# Design review: an antibody Fv against a UPF0033 domain-containing protein

The target was a bacterial UPF0033 domain-containing protein.

Target sequence: MAHKQLDVRGEICPYPMMKTVQALKRLKADDDGLEVITDHAPALETIPTQAVRLGFAAQIEEIGSPEWRITLTRSR

Starting Fv, numbered sequentially along each chain: VH: QVQLVQSGAEVKKPGASVKVSCKASGYTFTDSLMHWVRQAPGQGLEWMGRILIQFNKIKYAPRLQDRVTMTRDTSTSTVYMELSSLRSEDTAVYYCAREELLGIKYWGQGTTVTVSS VL: DVVMTQSPLSLPVTLGQPASISCKSSQSLQLGFPMYLLNWFQQRPGQSPRRLIYEASKRDSGVPDRFSGSGSGTDFTLKISRVEAEDVGVYYCMQSLQEPLTFGQGTRLEIK

Computed backbone of the complex, before any changes:
Amino acid sequence: MAHKQLDVRGEICPYPMMKTVQALKRLKADDDGLEVITDHAPALETIPTQAVRLGFAAQIEEIGSPEWRITLTRSR
Amino acid sequence: QVQLVQSGAEVKKPGASVKVSCKASGYTFTDSLMHWVRQAPGQGLEWMGRILIQFNKIKYAPRLQDRVTMTRDTSTSTVYMELSSLRSEDTAVYYCAREELLGIKYWGQGTTVTVSS
Amino acid sequence: DVVMTQSPLSLPVTLGQPASISCKSSQSLQLGFPMYLLNWFQQRPGQSPRRLIYEASKRDSGVPDRFSGSGSGTDFTLKISRVEAEDVGVYYCMQSLQEPLTFGQGTRLEIK
Repeated sequence: MAHKQLDVRGEICPYPMMKTVQALKRLKADDDGLEVITDHAPALETIPTQAVRLGFAAQIEEIGSPEWRITLTRSR
Repeated sequence: QVQLVQSGAEVKKPGASVKVSCKASGYTFTDSLMHWVRQAPGQGLEWMGRILIQFNKIKYAPRLQDRVTMTRDTSTSTVYMELSSLRSEDTAVYYCAREELLGIKYWGQGTTVTVSS
Repeated sequence: DVVMTQSPLSLPVTLGQPASISCKSSQSLQLGFPMYLLNWFQQRPGQSPRRLIYEASKRDSGVPDRFSGSGSGTDFTLKISRVEAEDVGVYYCMQSLQEPLTFGQGTRLEIK
């Protein structure tokens, strides 16, 4: 199944991280994870840190300048 | 089953360094936030720092940042904490601990470090 | 740093009676509504800490239901509905909202 998607481009601390935590907490047990699109470079540390704390592994892919996709997948 | 197994007890003289290891098993090592916490005899718990394993991102407690170094070896699933310029006040049990659900949950068995002249 | 203050620091309790431990933080522990990053630990003599409660009120797997957590904002409580002999130890609250992570001073629970 596809990851749920969250677009937080145009947002700055603390909103990309806060919205990501909220979205992760709302995932159903059968959801695979969350894809987050951000253009805020500090989110590349804050989002993975909180995601790992919630049991999600993070992968970061640069998709533009300055745009990144952070794929958050449940750690099993 | 999550397990954190730490290296054995150490006796050190003031001014020396100690390096404590913590080997993890039972989960995907790179998907973890690992903490170090110490407890002096008869005292409470003091957070020393943490390492976000996948990205090697480290935060140290400000009181210790000049003397503590944390590292990891993903090939052996092991984290290390090194404390330099030891003082008698550093006598404590040192714990590694793994984050789960926005807090510390799994603790190693502890490593007693004794600093005495 | 977020300061965590526990009371009482010493708690003698009669077997079978309830016990209550208070923890106050110097700042709100809210990450998102209704999420508060407050944890409770039990440390029995000679053992590593054991997590009892996470997110202020959620009981960890394997923790007896006589343990409960409550509170919000800056004021949190751990309750034991009926104290048993194996509950002897030191109880710590910990906030995990901000680094450095900080613990309360501990509450020593003893059977009188």

All structures and binding effects described here were predicted by computation, not measured in a laboratory.

## 1. VH L102G

The first variant removed the leucine side chain at VH 102 in CDR-H3. Its original contacts were unknown, because the starting design, the initial baseline, could not be placed reliably on the target. Predicted binding was diminished by the substitution, and the baseline stayed.

The variant's placement was also uncertain, so no contacts explained the result. Glycine may have cost useful hydrophobic surface or made the loop too flexible.

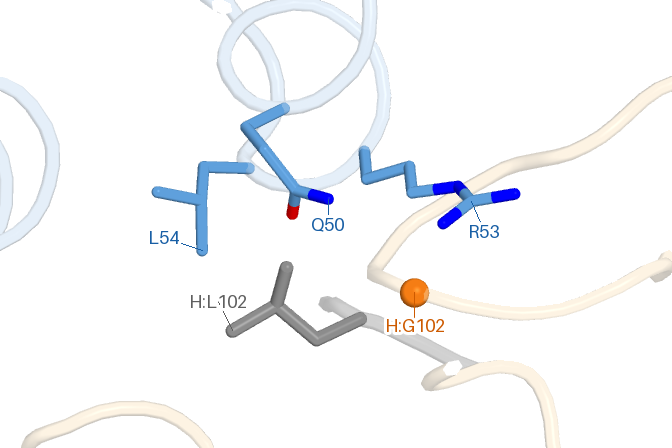
VH L102G is shown near target Q50, R53 and L54, with the old side chain in gray, the new residue in orange and the target residues in blue. Throughout, dashed lines are the polar contacts of just the one model drawn; a bond that most other predictions lack is treated as absent in the text.

## 2. VH L33V

VH L33V shortened a CDR-H1 leucine whose partners were likewise unknown. With it in place, predicted binding was weaker than for the baseline, and leucine was kept.

Again, no dependable binding mode emerged. Valine is hydrophobic too, but it branches closer to the backbone, so lost reach was one possible cause.

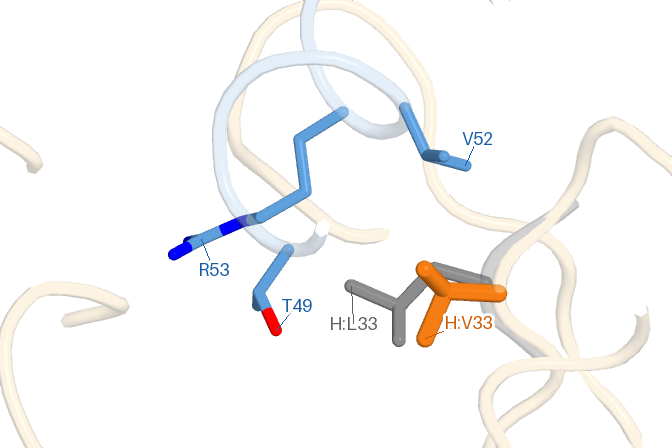
VH L33V is shown with target T49, V52 and R53.

## 3. VH L101N and VL L101F

Two leucines with no assignable contacts changed together, through VH L101N in CDR-H3 and VL L101F in CDR-L3. For this variant, the predicted affinity improved greatly, and both substitutions entered the baseline.

The Fv now took a well-defined position on the target. VH N101 formed a backbone-to-backbone hydrogen bond with target R53, while VL F101 grazed the same arginine. Since the bond used main-chain atoms, asparagine may have helped by favoring a suitable loop shape, although neither substitution was tested alone.

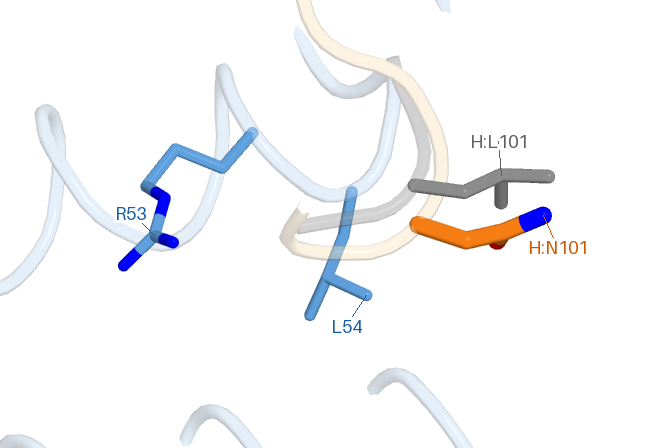
VH L101N is shown beside target R53 and L54.

## 4. VH D31P and VH K57I

VH D31P replaced a CDR-H1 aspartate that lay against target A57 and S75 and hydrogen-bonded to the serine. VH K57I replaced a CDR-H2 lysine that only just reached target E45. The variant was predicted to bind more avidly than the baseline, and both substitutions were carried forward.

VH P31 kept the contact with target A57, VH I57 settled against target E45, and nearby VH K59 gained a salt bridge to that glutamate. These gains, perhaps with a loop stiffened by proline, appeared to outweigh the lost hydrogen bond.

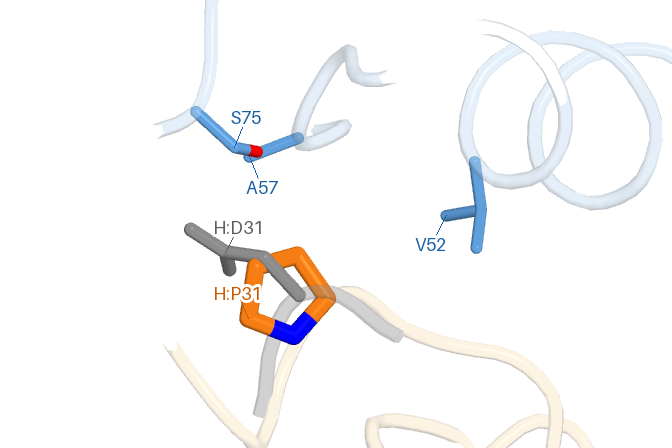
VH D31P is shown with target V52, A57 and S75.

## 5. VH F55L and VL K58E

VH F55L removed a CDR-H2 ring that rested on target I60. VL K58E reversed a positive charge in CDR-L2 that sat near the similarly charged target K25. Modelling indicated that the pair weakened the interface, and neither was kept.

VH L55 lost the packing on target I60 and only brushed target P48, while VL E58 found no lasting partner. Any relief of repulsion was probably too small to offset the lost aromatic packing.

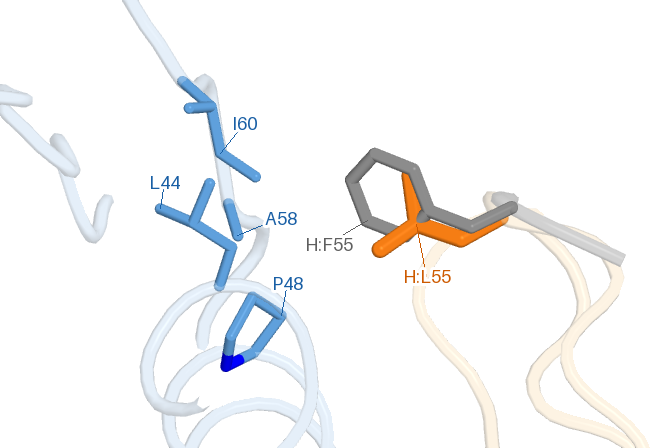
VH F55L is shown among target L44, P48, A58 and I60.

## 6. VH F55H and VL G32I

Here VH F55H changed the phenylalanine on target I60 again, and VL G32I enlarged a CDR-L1 glycine in faint contact with target M18. Computed binding was diminished by the combination, leaving the baseline unchanged.

VL I32 packed against target M18, V21 and Q22, but VH H55 merely skimmed target A58. As with leucine, losing the contact with target I60 was a plausible cost. Replacing glycine could also have strained CDR-L1 despite the added packing.

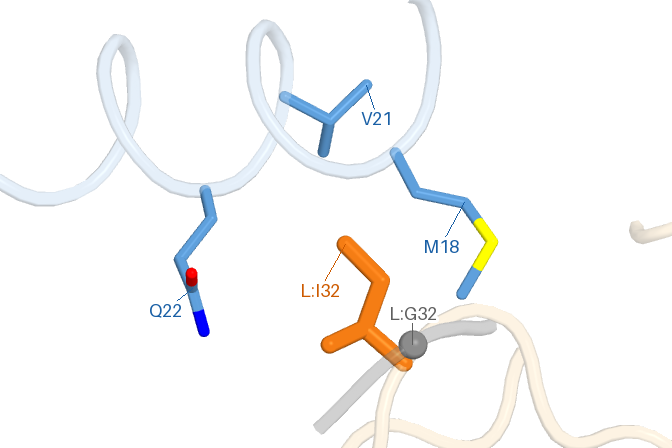
VL G32I is shown facing target M18, V21 and Q22.

## 7. VH E99W and VH L102E

VH E99W and VH L102E altered two CDR-H3 residues that packed against target R53. VH E99 also formed a salt bridge with it, while VH L102 hydrogen-bonded to it through the backbone and leaned on target L54. With both substitutions in place, predicted binding was far weaker than for the baseline, and they were dropped.

The variant could not be positioned reliably. The likely problem was twofold: bulky tryptophan removed the arginine's charge partner, and glutamate put a charge where hydrophobic packing had been.

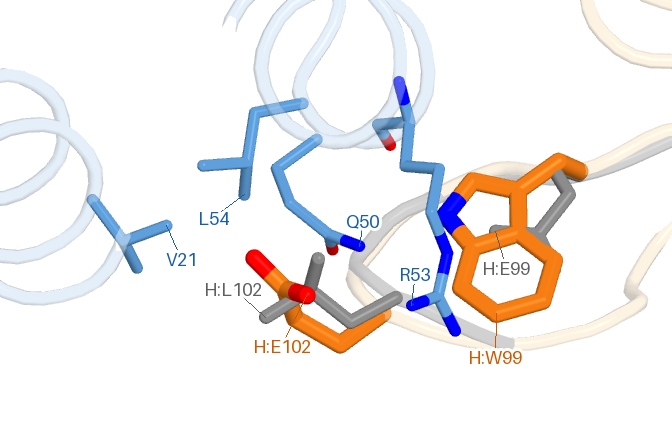
VH L102E and VH E99W are overlaid on the earlier design's pose, near target V21, Q50, R53 and L54.

## 8. VH P31I and VH K59N

VH P31I replaced the proline on target A57, and VH K59N replaced the CDR-H2 lysine paired with target E45. For this variant, the computed affinity declined, so the baseline stood.

VH I31 contacted both target A57 and S75, and VH F55 gained packing on target A58. VH N59, however, made no persistent contact. Neutral asparagine cannot form a salt bridge, and that loss may have outweighed the extra packing, though removing proline could also have contributed.

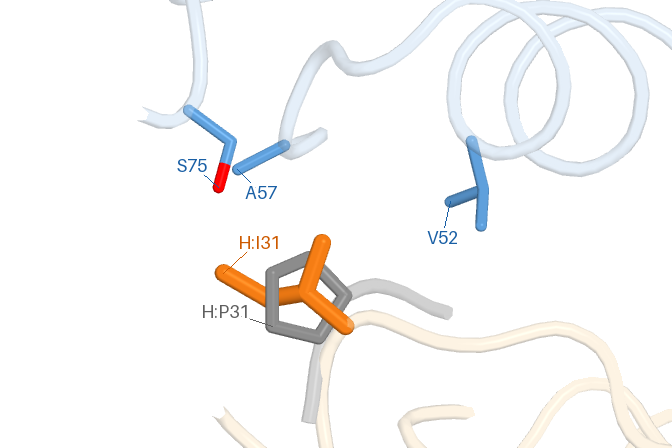
VH P31I is shown with target V52, A57 and S75.

## 9. VH Q54W and VL E55D

VH Q54W replaced a CDR-H2 glutamine hydrogen-bonded to the backbone of target A58. VL E55D shortened a CDR-L2 glutamate that formed a salt bridge with target K25. The variant was expected to bind far less avidly than the baseline and was set aside.

Both polar interactions disappeared. VH W54 made only glancing contact with target A58 and Q59, and VL D55 apparently fell short of the lysine. VH L33 also lost its packing on target R53, although VH F55 picked up target A58. Added bulk seemed a poor exchange for well-placed polar groups.

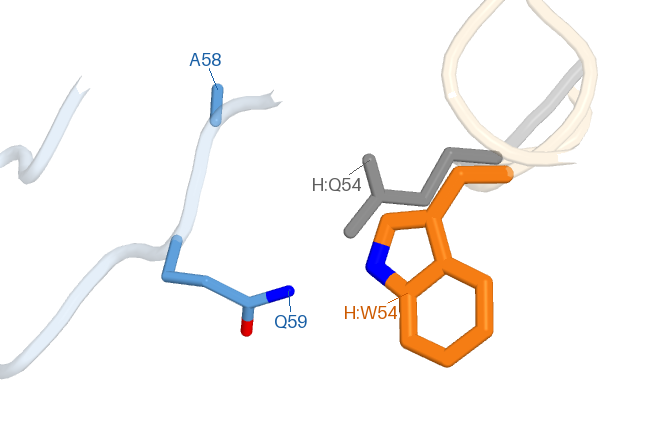
VH Q54W is shown beside target A58 and Q59.

## 10. VH P31V and VL K58E

VH P31V changed the proline on target A57, while VL K58E again reversed the charge near target K25. Modelling left the interface about as strong as before, and the baseline was retained.

VH V31 spread across target G55, F56, A57 and S75, and VH F55 added target A58, without a net benefit. VL E58 again had no stable partner. Unless the two substitutions offset each other, the charge reversal mattered little, which pointed to VH F55L as the main cost in variant 5.

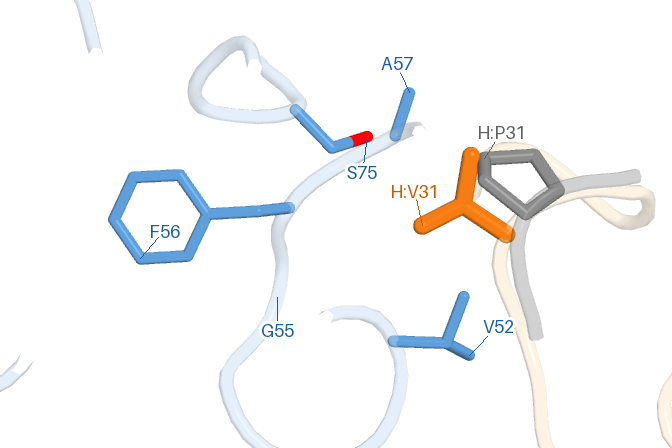
VH P31V is shown with target V52, G55, F56, A57 and S75.

## 11. VH N101P and VL E55D

This variant combined VH N101P, at the residue sharing a backbone hydrogen bond with target R53, and VL E55D, at the partner of target K25. Predicted binding was diminished by the pair, and neither was adopted.

The Fv shifted. VH P101 lay against target G55, and VL D55 again lacked the salt bridge. VH L102 lost its hold on target R53, VH P31 left target A57, and VH R50 came near the like charge of target R53. New packing of VH L52 on target P48 and VH F55 on target A58 did not compensate. Proline restricts the backbone and has no amide hydrogen, so it may have disturbed the fit of CDR-H3.

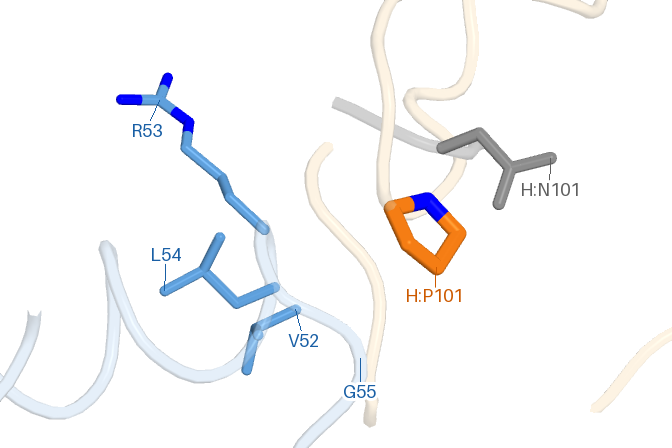
VH N101P is shown with target V52, R53, L54 and G55, with the old binder overlaid on the new pose.

## 12. VH F55V and VH L102A

VH F55V trimmed the side chain resting on target I60, and VH L102A trimmed the one against target R53 and L54. With both in place, modelled binding was much weaker than for the baseline, which was kept.

No trustworthy placement remained from which to read contacts. Shrinking two hydrophobic anchors at once probably removed too much packing, consistent with the earlier losses when either position was made smaller.

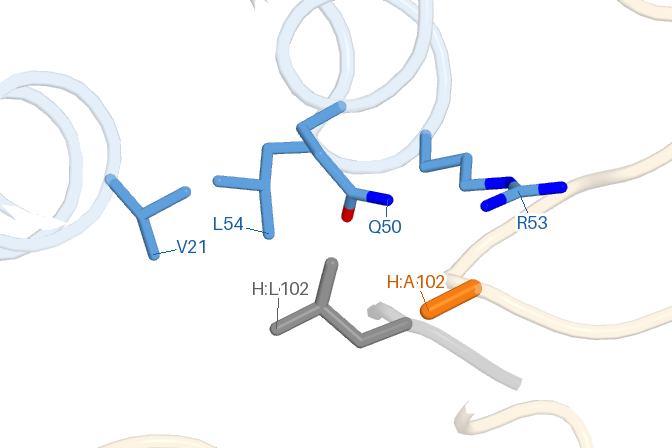
VH L102A is shown with target V21, Q50, R53 and L54.

## 13. VH E99D

VH E99D took one methylene from the glutamate that packed against target R53 and formed a salt bridge with it. For this variant, the predicted affinity improved greatly, and it became the baseline.

VH D99 preserved both interactions. Around it, VH L33 gained packing on target T49, VH L52 on target P48, and VL F101 on target R53. The shorter acid probably let the Fv sit closer while still pairing with the arginine. Because nothing else was substituted, the gain could be assigned to this change.

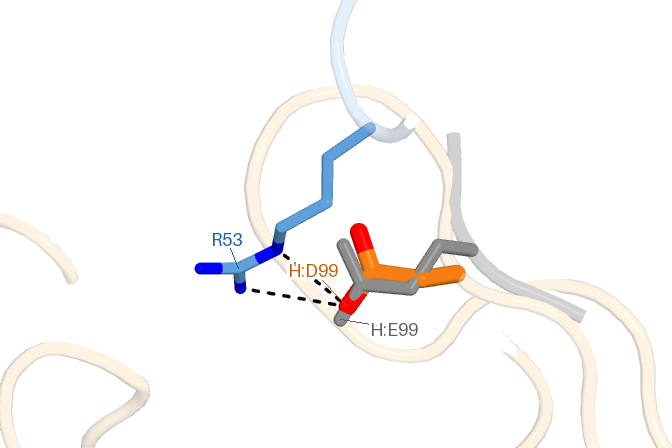
VH E99D is shown beside target R53.

## 14. VL G32D and VL S96R

VL G32D and VL S96R put charges at two small residues, which had lightly touched target M18 from CDR-L1 and target R53 from CDR-L3, respectively. The variant was predicted to bind much less avidly than the baseline and was not kept.

Its position on the target was uncertain, so the explanation rested on chemistry. The new arginine could have crowded and repelled target R53, while aspartate was probably a poor neighbor for methionine.

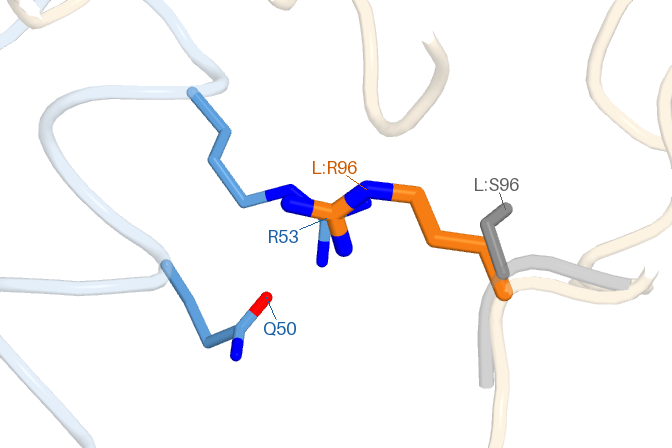
VL S96R is overlaid on the earlier design's pose, near target Q50 and R53.

## 15. VH L52I and VH F55Y

VH L52I and VH F55Y were conservative changes in CDR-H2. The leucine had packed against target P48, T49 and V52, and the phenylalanine against target P48 and I60. Modelling indicated that the pair weakened the interface severely, so the baseline stayed.

VH I52 kept only target T49 and V52. VH Y55 traded its packing for a hydrogen bond to the backbone of target A58, while VH Q54 lost its own bond there. VH P31 moved from target A57 to V52, VH L33 lost target T49, and VL L31 gained target V21. This patch seemed sensitive to exact shape, and the new hydroxyl may simply have displaced an existing hydrogen bond.

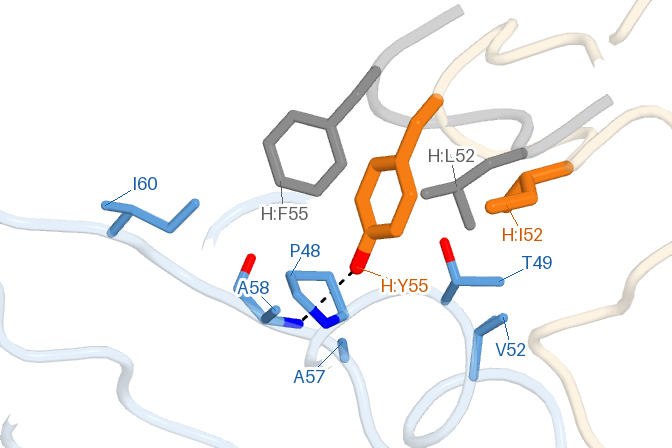
VH L52I and VH F55Y are shown with target P48, T49, V52, A57, A58 and I60.

## 16. VH S32R and VH G103V

Here VH S32R enlarged a CDR-H1 serine at the edge of target V52, and VH G103V enlarged a CDR-H3 glycine that grazed target R53. Computed binding was sharply diminished by the pair, and both were discarded.

VH R32 made only marginal contact with target V52, G55, S75 and R76, as did VH V103 with target R53. The Fv moved, separating VH L33 from target T49 and both VH L52 and VH F55 from target P48. One or both larger side chains probably prevented a close fit.

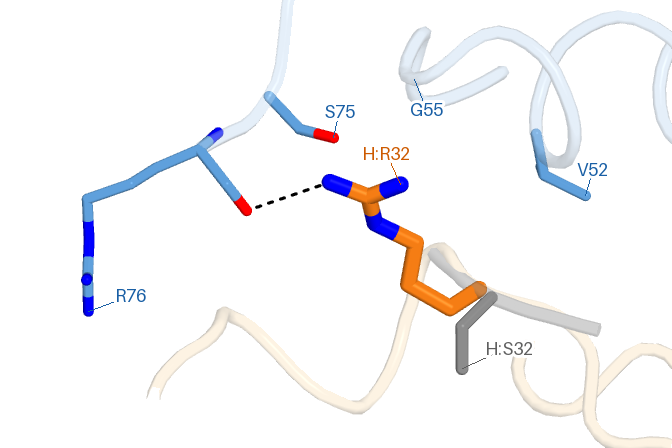
VH S32R is shown with target V52, G55, S75 and R76.

## 17. VL F33S

VL F33S removed a CDR-L1 ring that scarcely contacted target Q22. With serine in place, predicted binding was about the same as for the baseline, which was retained.

VL S33 touched target Q22 just as lightly, suggesting that the ring had contributed little. A salt bridge appeared between VH R50 and target E45 but brought no evident net gain.

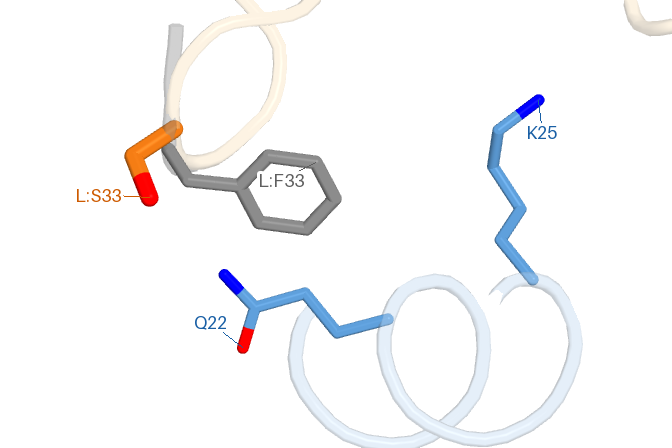
VL F33S is shown near target Q22 and K25.

## The final design and what the predictions favored

Variant 13 ranked highest, with predicted binding far stronger than that of the starting design. It carried VH D31P, VH K57I, VH E99D, VH L101N and VL L101F.

Final sequence: VH: QVQLVQSGAEVKKPGASVKVSCKASGYTFTPSLMHWVRQAPGQGLEWMGRILIQFNIIKYAPRLQDRVTMTRDTSTSTVYMELSSLRSEDTAVYYCARDENLGIKYWGQGTTVTVSS VL: DVVMTQSPLSLPVTLGQPASISCKSSQSLQLGFPMYLLNWFQQRPGQSPRRLIYEASKRDSGVPDRFSGSGSGTDFTLKISRVEAEDVGVYYCMQSLQEPFTFGQGTRLEIK

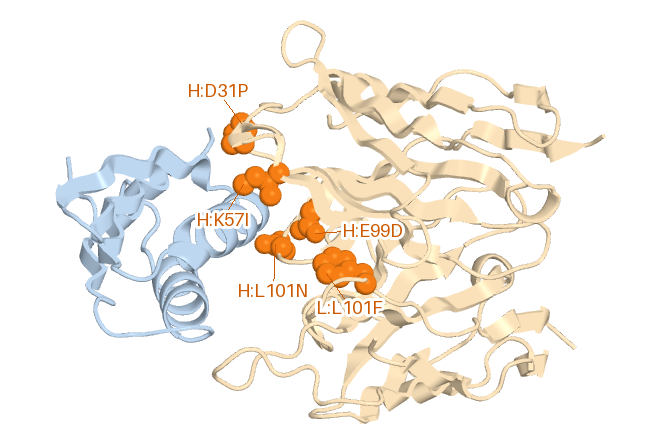
The whole final complex is shown with the target in pale blue, the binder in pale orange and the side chains that differ from the start as orange spheres.

The predictions favored a close fit around target R53. That meant a short acid at VH 99, asparagine at VH 101 with its backbone hydrogen bond, and leucine at VH 102, which also covered target L54. VH L33 and VL F101 supplied further hydrophobic packing around the arginine.

On the patch formed by target P48, T49, V52 and I60, they favored leucine at VH 52 and phenylalanine at VH 55, with VH Q54 bonding to the backbone of target A58. VH P31 on target A57 and VH I57 on target E45 were favored as a pair. VH K59 also seemed worth keeping, although its salt bridge was not among the final contacts. Acid length depended on the site: aspartate suited VH 99, whereas VL 55 apparently needed glutamate to reach target K25.

VL F33 tolerated serine, and VH P31V with VL K58E made little difference. Although much of the evidence came from paired substitutions, the predictions argued against shrinking or reshaping the hydrophobic anchors, placing proline at VH 101, and adding bulk or charge at VH S32, VH G103, VL G32 or VL S96. They favored preserving the contacts around target R53 and P48 over adding new ones at the rim.